# Reshaping a minibinder's interface with an Oscillospiraceae protein

The target, a nucleotide modification associated domain-containing protein from Oscillospiraceae: MVWESKKHVVPRLDYFENQGVMTGSKEFPRVDHMIDEFRYKLETVGESIKGYVWHGPYCYNYCRDNGQIKAEAEFPLTKEGTDEIFHWLEEMYTVMERESRVGN

The starting 89-residue minibinder: SLNLSDEELAIKLAPAVINAFYGDEESLADAQRDVNKLKKAGVDSKRLDKIWKIAKKKAMKVKNHKSMTPEEALKLAIKIALKAIKAVN

Structure prediction before any mutation:
């Protein structure tokens, strides 16, 4: 289990229905967050929620411009879609935490 | 408390400076988050706030950030951070 609950990771559906954009992060164990960190962005795009994940510490715009976005995914703009985002983030954190050990 | 040399602090502050090159609300929020993490790690908050105010202002004036390589952006960010640190010393 990567997070204790969805509550502090993924906003409620109405945030996305109001065209909300957010970023979040999670430290990798025993890794200086100024060297590497799990980072994600969620935003509404049309009738979907788009998610992006990358290795920090740089912002989305920097990583997008430099081809450093690890993965993207698209989810339905629904309550169930927000649950799918949470599981996807858990999966990506697990993968990227493993990468932080090898690439450190 | 965390005692960093000026150079070590400049390196640790560089990601926030790079984020501030973009200047949009979201990028600046990410930058501030990184600064706040340094406060939590033990860097003196009052000193860091003064440094960040100067460094952020200089960073937002950079207009050619999209044409820089990652290495160029990092070198400039460290230089900006170091100048801000020296200005506060």
């Amino acid at each position: 289990m990567v997070w204790e609950s969805k509550k502090h990771v993924v906003p409620r559906l109405d945030y996305f229905e109001n065209q909300g954009v957010m970023t979040g992060s999670k430290e990798f164990p025993r890794v200086d967050h100024m060297i590497d960190e799990f980072r994600y962005k969620l935003e509404t795009v049309g009738e979907s929620i788009k998610g992006y994940v990358w290795h920090g510490p740089y912002c989305y715009n920097y990583c997008r411009d430099n081809g450093q976005i690890k993965a993207e995914a698209e989810f339905p703009l629904t309550k169930e879609g927000t649950d799918e985002i949470f599981h996807w983030l858990e999966e990506m954190y697990t993968v990227m935490e493993r990468e932080s050990r090898v690439g450190n | 408390s965390l005692n960093l040399s000026d150079e070590e602090l400049a390196i640790k502050l560089a990601p926030a400076v790079i984020n501030a090159f973009y200047g949009d609300e979201e990028s600046l929020a990410d930058a501030q988050r990184d600064v706040n993490k340094l406060k939590k790690a033990g860097v003196d908050s009052k000193r860091l706030d003064k440094i960040w105010k100067i460094a952020k202002k200089k960073a937002m004036k950079v207009k050619n950030h999209k044409s820089m390589t990652p290495e160029e952006a990092l070198k400039l960010a460290i230089k900006i951070a170091l100048k801000a640190i020296k200005a506060v010393n």

The target site spans a helix (Y60–D65), loops (D32–E37, P57–C59) and strands bearing T23, R39 and K41. All structures and effects here are computed, and none is experimentally confirmed. Each trial substitutes binder residues in the baseline, the best design so far; the partners they touch belong to the target.

## The target helix and the loop around H33

Problem: Helix 1's I18 rests against target Y58 and Y62, while Y22 touches C59, N61 and Y62 and hydrogen-bonds to D65. What do I18T and Y22I do?

Solution: The pair is predicted to destabilize the complex, and no reliable placement emerges. Lost nonpolar surface or the missing tyrosine hydroxyl could be responsible.

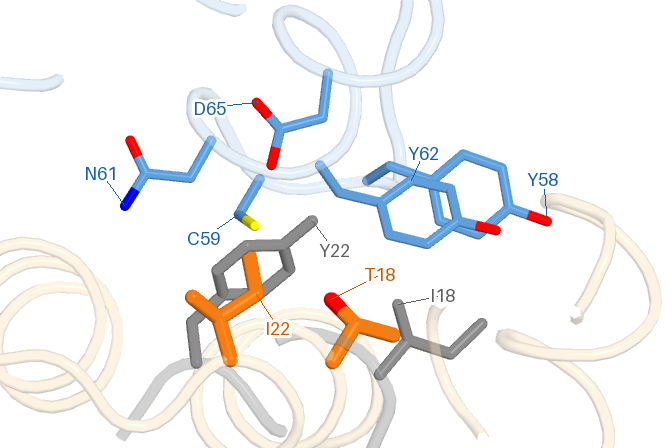
I18T and Y22I near target Y58, Y62 and D65, with old side chains gray, new ones orange and target residues blue. Here and below, any dashes link polar atoms that lie close in one sampled model; a bond that most other predictions lack is treated as absent in the text.

Problem: Helix 2's K37 touches target H33 and forms a salt bridge with E37, near the like-charged R39. How does K37R compare?

Solution: It is predicted to be tolerated, without gain, so the baseline stays. Arginine adds a hydrogen bond to S25 but otherwise preserves lysine's contacts and charge, probably explaining the tie.

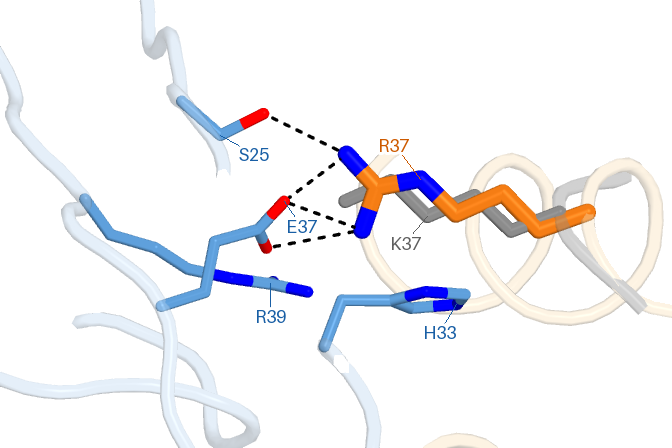
K37R with target S25, H33, E37 and R39.

Problem: Y22 lies along the target helix, and loop residue K66 only grazes target D65. What follows from Y22N with K66Y?

Solution: The variant underperforms in silico, with uncertain docking. Asparagine cannot cover the ring's surface, a plausible cause, though K66Y may contribute.

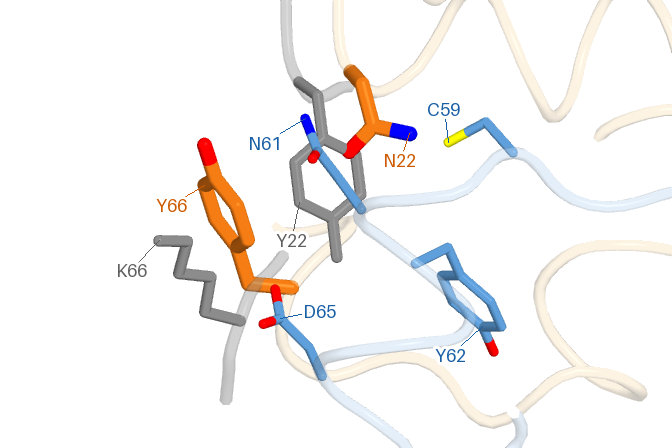
Y22N and K66Y near target N61, Y62 and D65.

Problem: Helix 1's N19 touches target C59 and hydrogen-bonds to its backbone. How does N19Y fare?

Solution: It is predicted to bind worse, and its position is unresolved. This lone substitution suggests that a bulky ring cannot replace a compact amide against the target backbone.

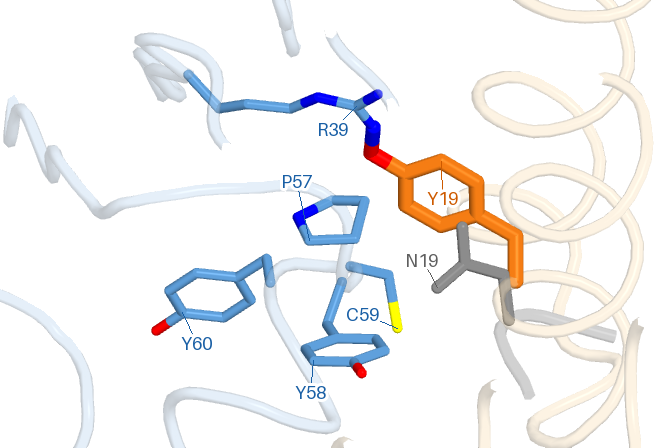
N19Y beside target P57, Y58 and C59.

Problem: Y22 hydrogen-bonds to target D65, and K37 pairs with target E37. What happens with Y22N and K37Y?

Solution: The combination is predicted to be damaging, leaving no dependable arrangement. Every setback involving Y22 removes its ring, which suggests a role without isolating it.

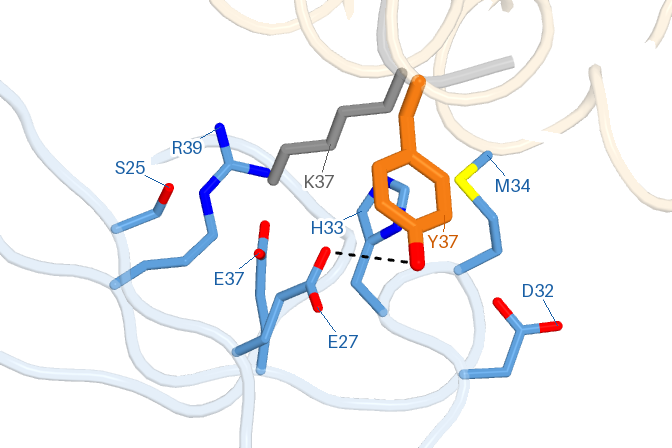
K37Y among target H33, M34, E37 and R39.

Problem: I18 contacts target Y58 and Y62. What does I18Y change?

Solution: It outperforms in silico and becomes the baseline. Y18 leaves Y58, lies against N61 and Y62, and hydrogen-bonds to D65. Binder N19 and Y22 gain bonds to N61 and R64, while K12 loses its D32 salt bridge. Added polar contacts along the target helix may explain the gain.

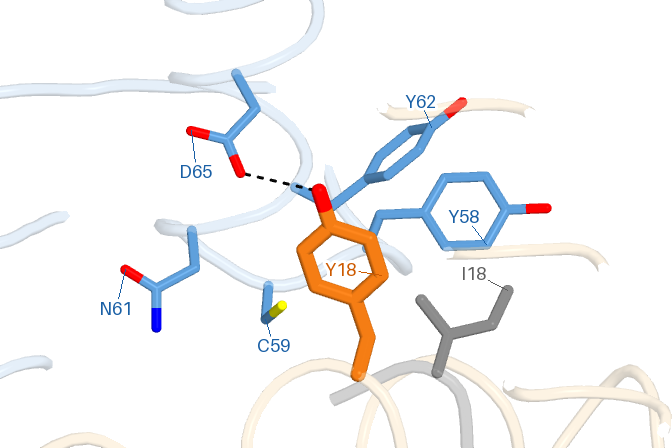
I18Y with target Y58, N61, Y62 and D65.

## The target strands and the N61 patch

Problem: On helix 2, E26 touches target V21, R33 hydrogen-bonds to T23, and K37 engages S25, H33 and E37. What about E26H, R33Y and K37F?

Solution: Together they are predicted to destabilize the complex severely, and no credible docking remains. Rings may suit this largely polar surface less than flexible, charged side chains.

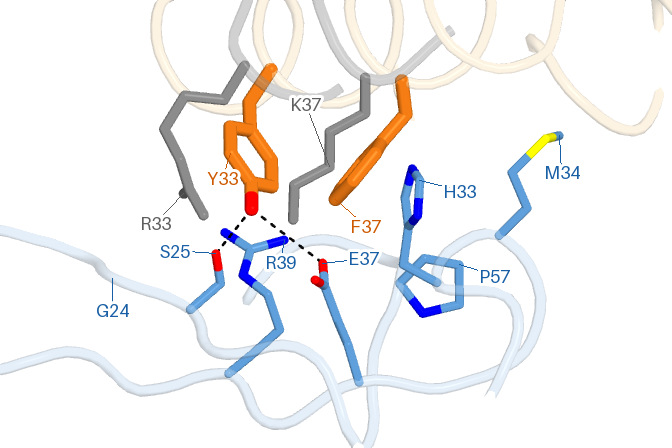
R33Y and K37F near target S25, H33, E37 and R39.

Problem: Y18 hydrogen-bonds to target D65, and helix 4's P70 meets Y62, D65 and N66. What do Y18W and P70L bring?

Solution: Predicted binding is far worse, with no trustworthy geometry. Tryptophan may be too bulky here, or leucine may disturb proline's fit.

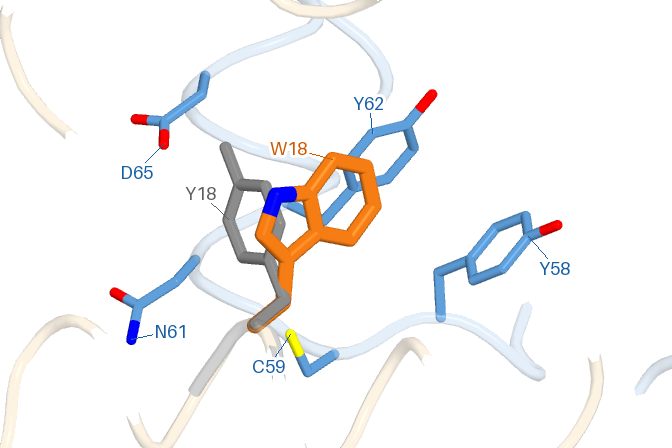
Y18W, laid onto the earlier design's pose, near target Y58, Y62 and D65.

Problem: N19 and helix 2's S27 both hydrogen-bond to target N61. How do N19M and S27Q perform?

Solution: They underperform badly in silico, and the binder's placement is unclear. Methionine lacks the amide and glutamine outreaches serine, so either could upset close polar pairing.

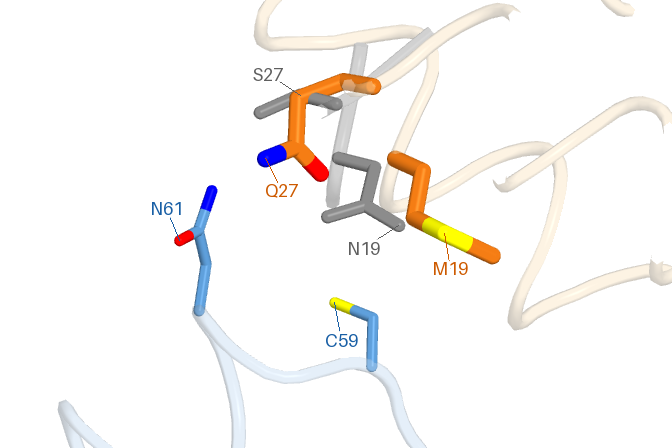
N19M and S27Q beside target C59 and N61.

## The loops bearing M34 and P57, and their neighbors

Problem: Helix 1's K12 touches target M34, and helix 2's D34 forms a salt bridge with R39. What results from K12Y with D34N?

Solution: The pair is predicted to be highly advantageous and becomes the baseline. Y12 covers M34 and I35, while N34 hydrogen-bonds to R39 and the P57 backbone. Binder N19 also bonds to that backbone, and Y18 trades its D65 bond for Y58 contact. Unlike aspartate, asparagine can donate to a backbone carbonyl, which may help seat this loop, but neither substitution is isolated.

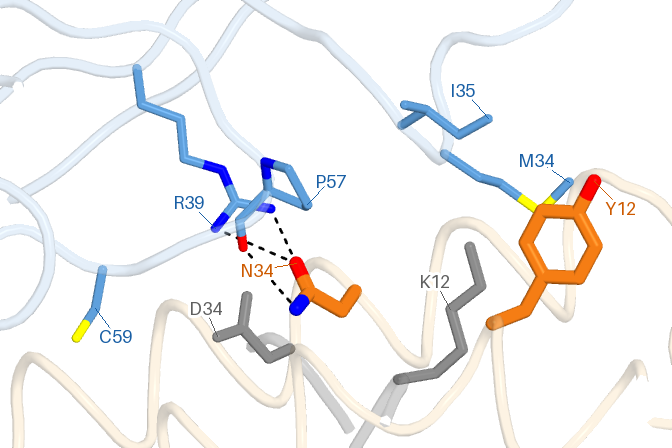
K12Y and D34N with target M34, I35, R39 and P57.

Problem: S27 touches target C59 and hydrogen-bonds to N61; loop residue M68 has no lasting partner. What do S27D and M68L do?

Solution: They are predicted to bind much worse. D27 keeps the N61 bond but leaves C59, and L68 makes no stable contact. Binder P15 and N19 lose P57, suggesting an unfavorable shift away from that loop.

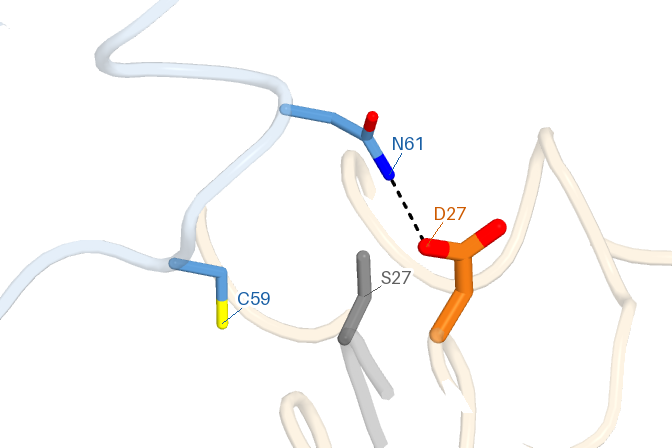
S27D beside target C59 and N61.

Problem: In helix 2, A29 has no regular partner and A41 touches target M34, while K66 pairs with D65. What comes of A29G, A41D and K66P?

Solution: The set is predicted to be very damaging, with no settled binding mode. Charge beside methionine, a glycine-loosened helix or a proline-constrained loop could each contribute.

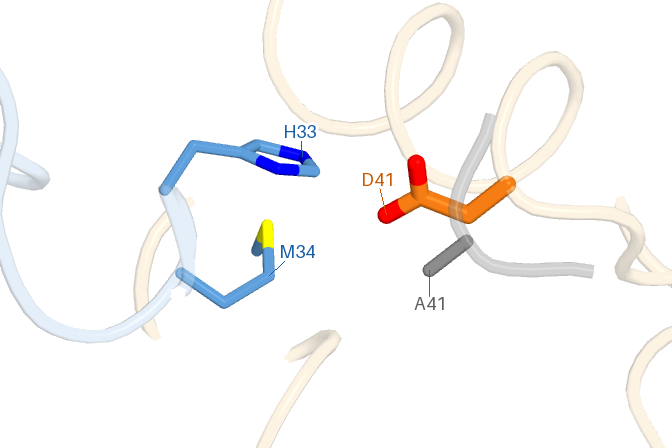
A41D near target H33 and M34.

Problem: N19 hydrogen-bonds to the target's P57 and C59 backbone, E26 pairs with K41, and K66 with D65. How do N19D, E26K and K66L fare?

Solution: The trio is predicted to destabilize the complex greatly. D19 retains only C59 contact, K26 only V21, and L66 nothing persistent. The lost backbone bonds and salt bridges are likely causes.

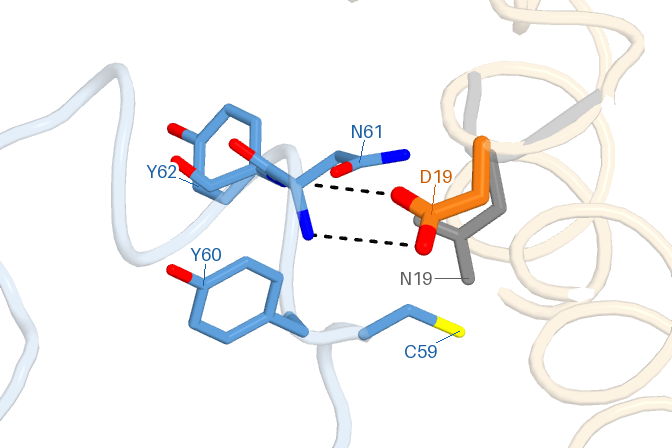
N19D near target C59, Y60 and N61, with the old binder laid onto the new pose.

Problem: R33 hydrogen-bonds to target T23, K37 pairs with E27 and E37, and helix 2's L38 touches M34. What about R33T, K37R and L38M?

Solution: This variant falls far behind in silico. T33 loses touch with the target, R37 keeps E37 but not E27, M38 keeps M34, and helix 1 loses P57 contacts. Since K37R alone was tolerated earlier, the shortened position 33 is a reasonable suspect.

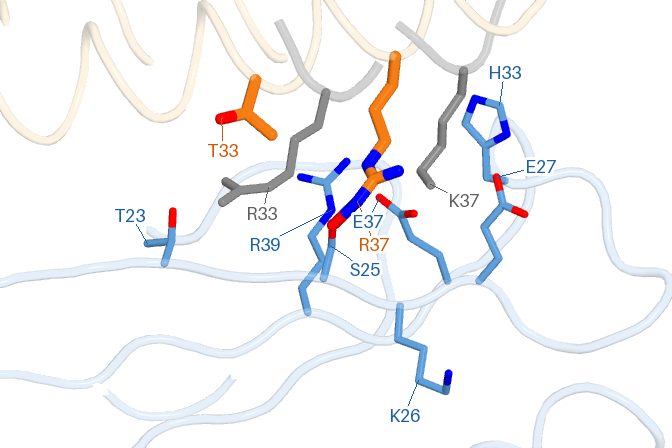
R33T and K37R near target T23, S25, E37 and R39.

## The target's tyrosine pair and the loop around D32

Problem: Y18 contacts target Y58 and Y62, while helix 4's E72 and K83 lack consistent partners. What do Y18V, E72Q and K83E produce?

Solution: They are predicted to stabilize the complex greatly and become the baseline. V18 keeps both tyrosine contacts, Q72 and E83 stay off the interface, and binder R33 exchanges T23 bonds for an E37 salt bridge. Valine may fit better now that tyrosine's D65 bond is gone, but the contacts do not clearly explain so large a gain.

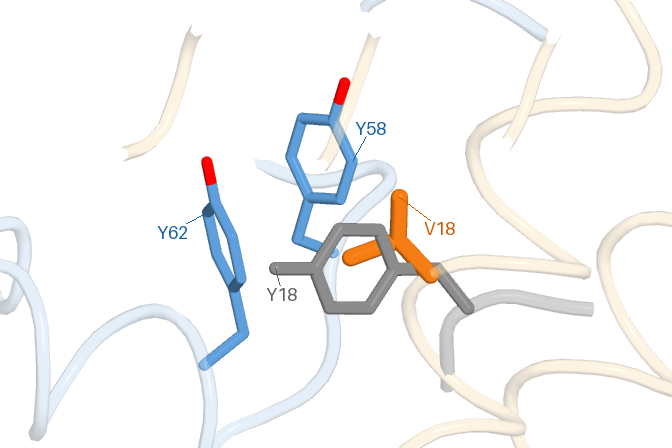
Y18V with target Y58 and Y62.

Problem: Y12 hydrogen-bonds to target D32 and touches M34, while K37 engages H33 and E37. What changes with Y12K and K37M?

Solution: The pair is predicted to be tolerated, with no real change, so the baseline stands. K12 only brushes D32, and M37 rests on H33 and M34. Nonpolar contact may offset the lost polar bonds; neither Y12 nor the E37 salt bridge at position 37 appears essential.

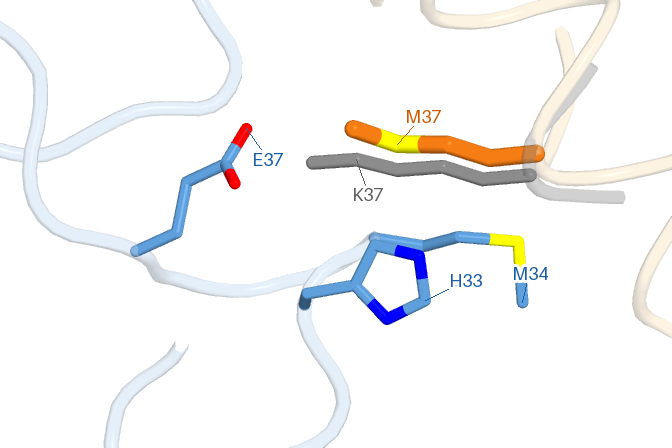
K37M with target H33, M34 and E37.

## What this target wants

The best design carries K12Y, I18V, D34N, E72Q and K83E, and is predicted to bind far better than the start, with a confidently modelled interface.

Its sequence: SLNLSDEELAIYLAPAVVNAFYGDEESLADAQRNVNKLKKAGVDSKRLDKIWKIAKKKAMKVKNHKSMTPEQALKLAIKIALEAIKAVN

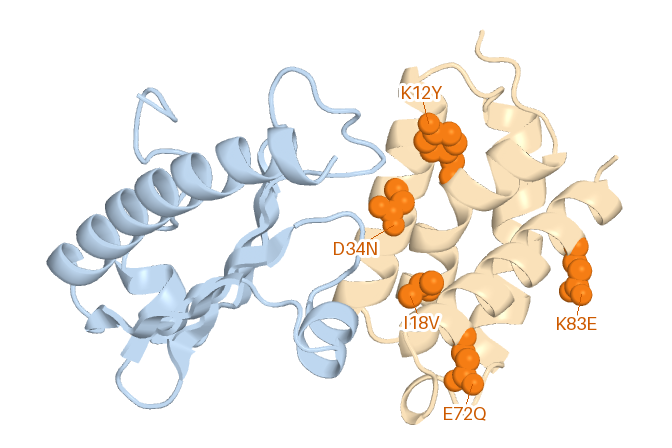
The final complex, target pale blue and binder pale orange, with side chains that differ from the start as orange spheres.

The predictions favor neutral amides at binder positions 19 and 34, bonding to the backbone of the target's P57–C59 loop. They favor P15 and V18 against the target's Y58 patch, tyrosine at 22 along its helix, and small S27 beside N61. Position 18 depends on context, since tyrosine helps earlier.

On helix 2, the favored design sets E26 against target K41, D30 against R39 and a long R33 against E37, with nonpolar L38 and A41 on M34. Positions 12 and 37 appear more permissive.

The predictions argue most directly against tyrosine at 19. With less certainty, because these substitutions come in groups, they also disfavor removing Y22, shortening R33, putting rings at 26, 33 or 37, and placing acids at 19, 27 or 41.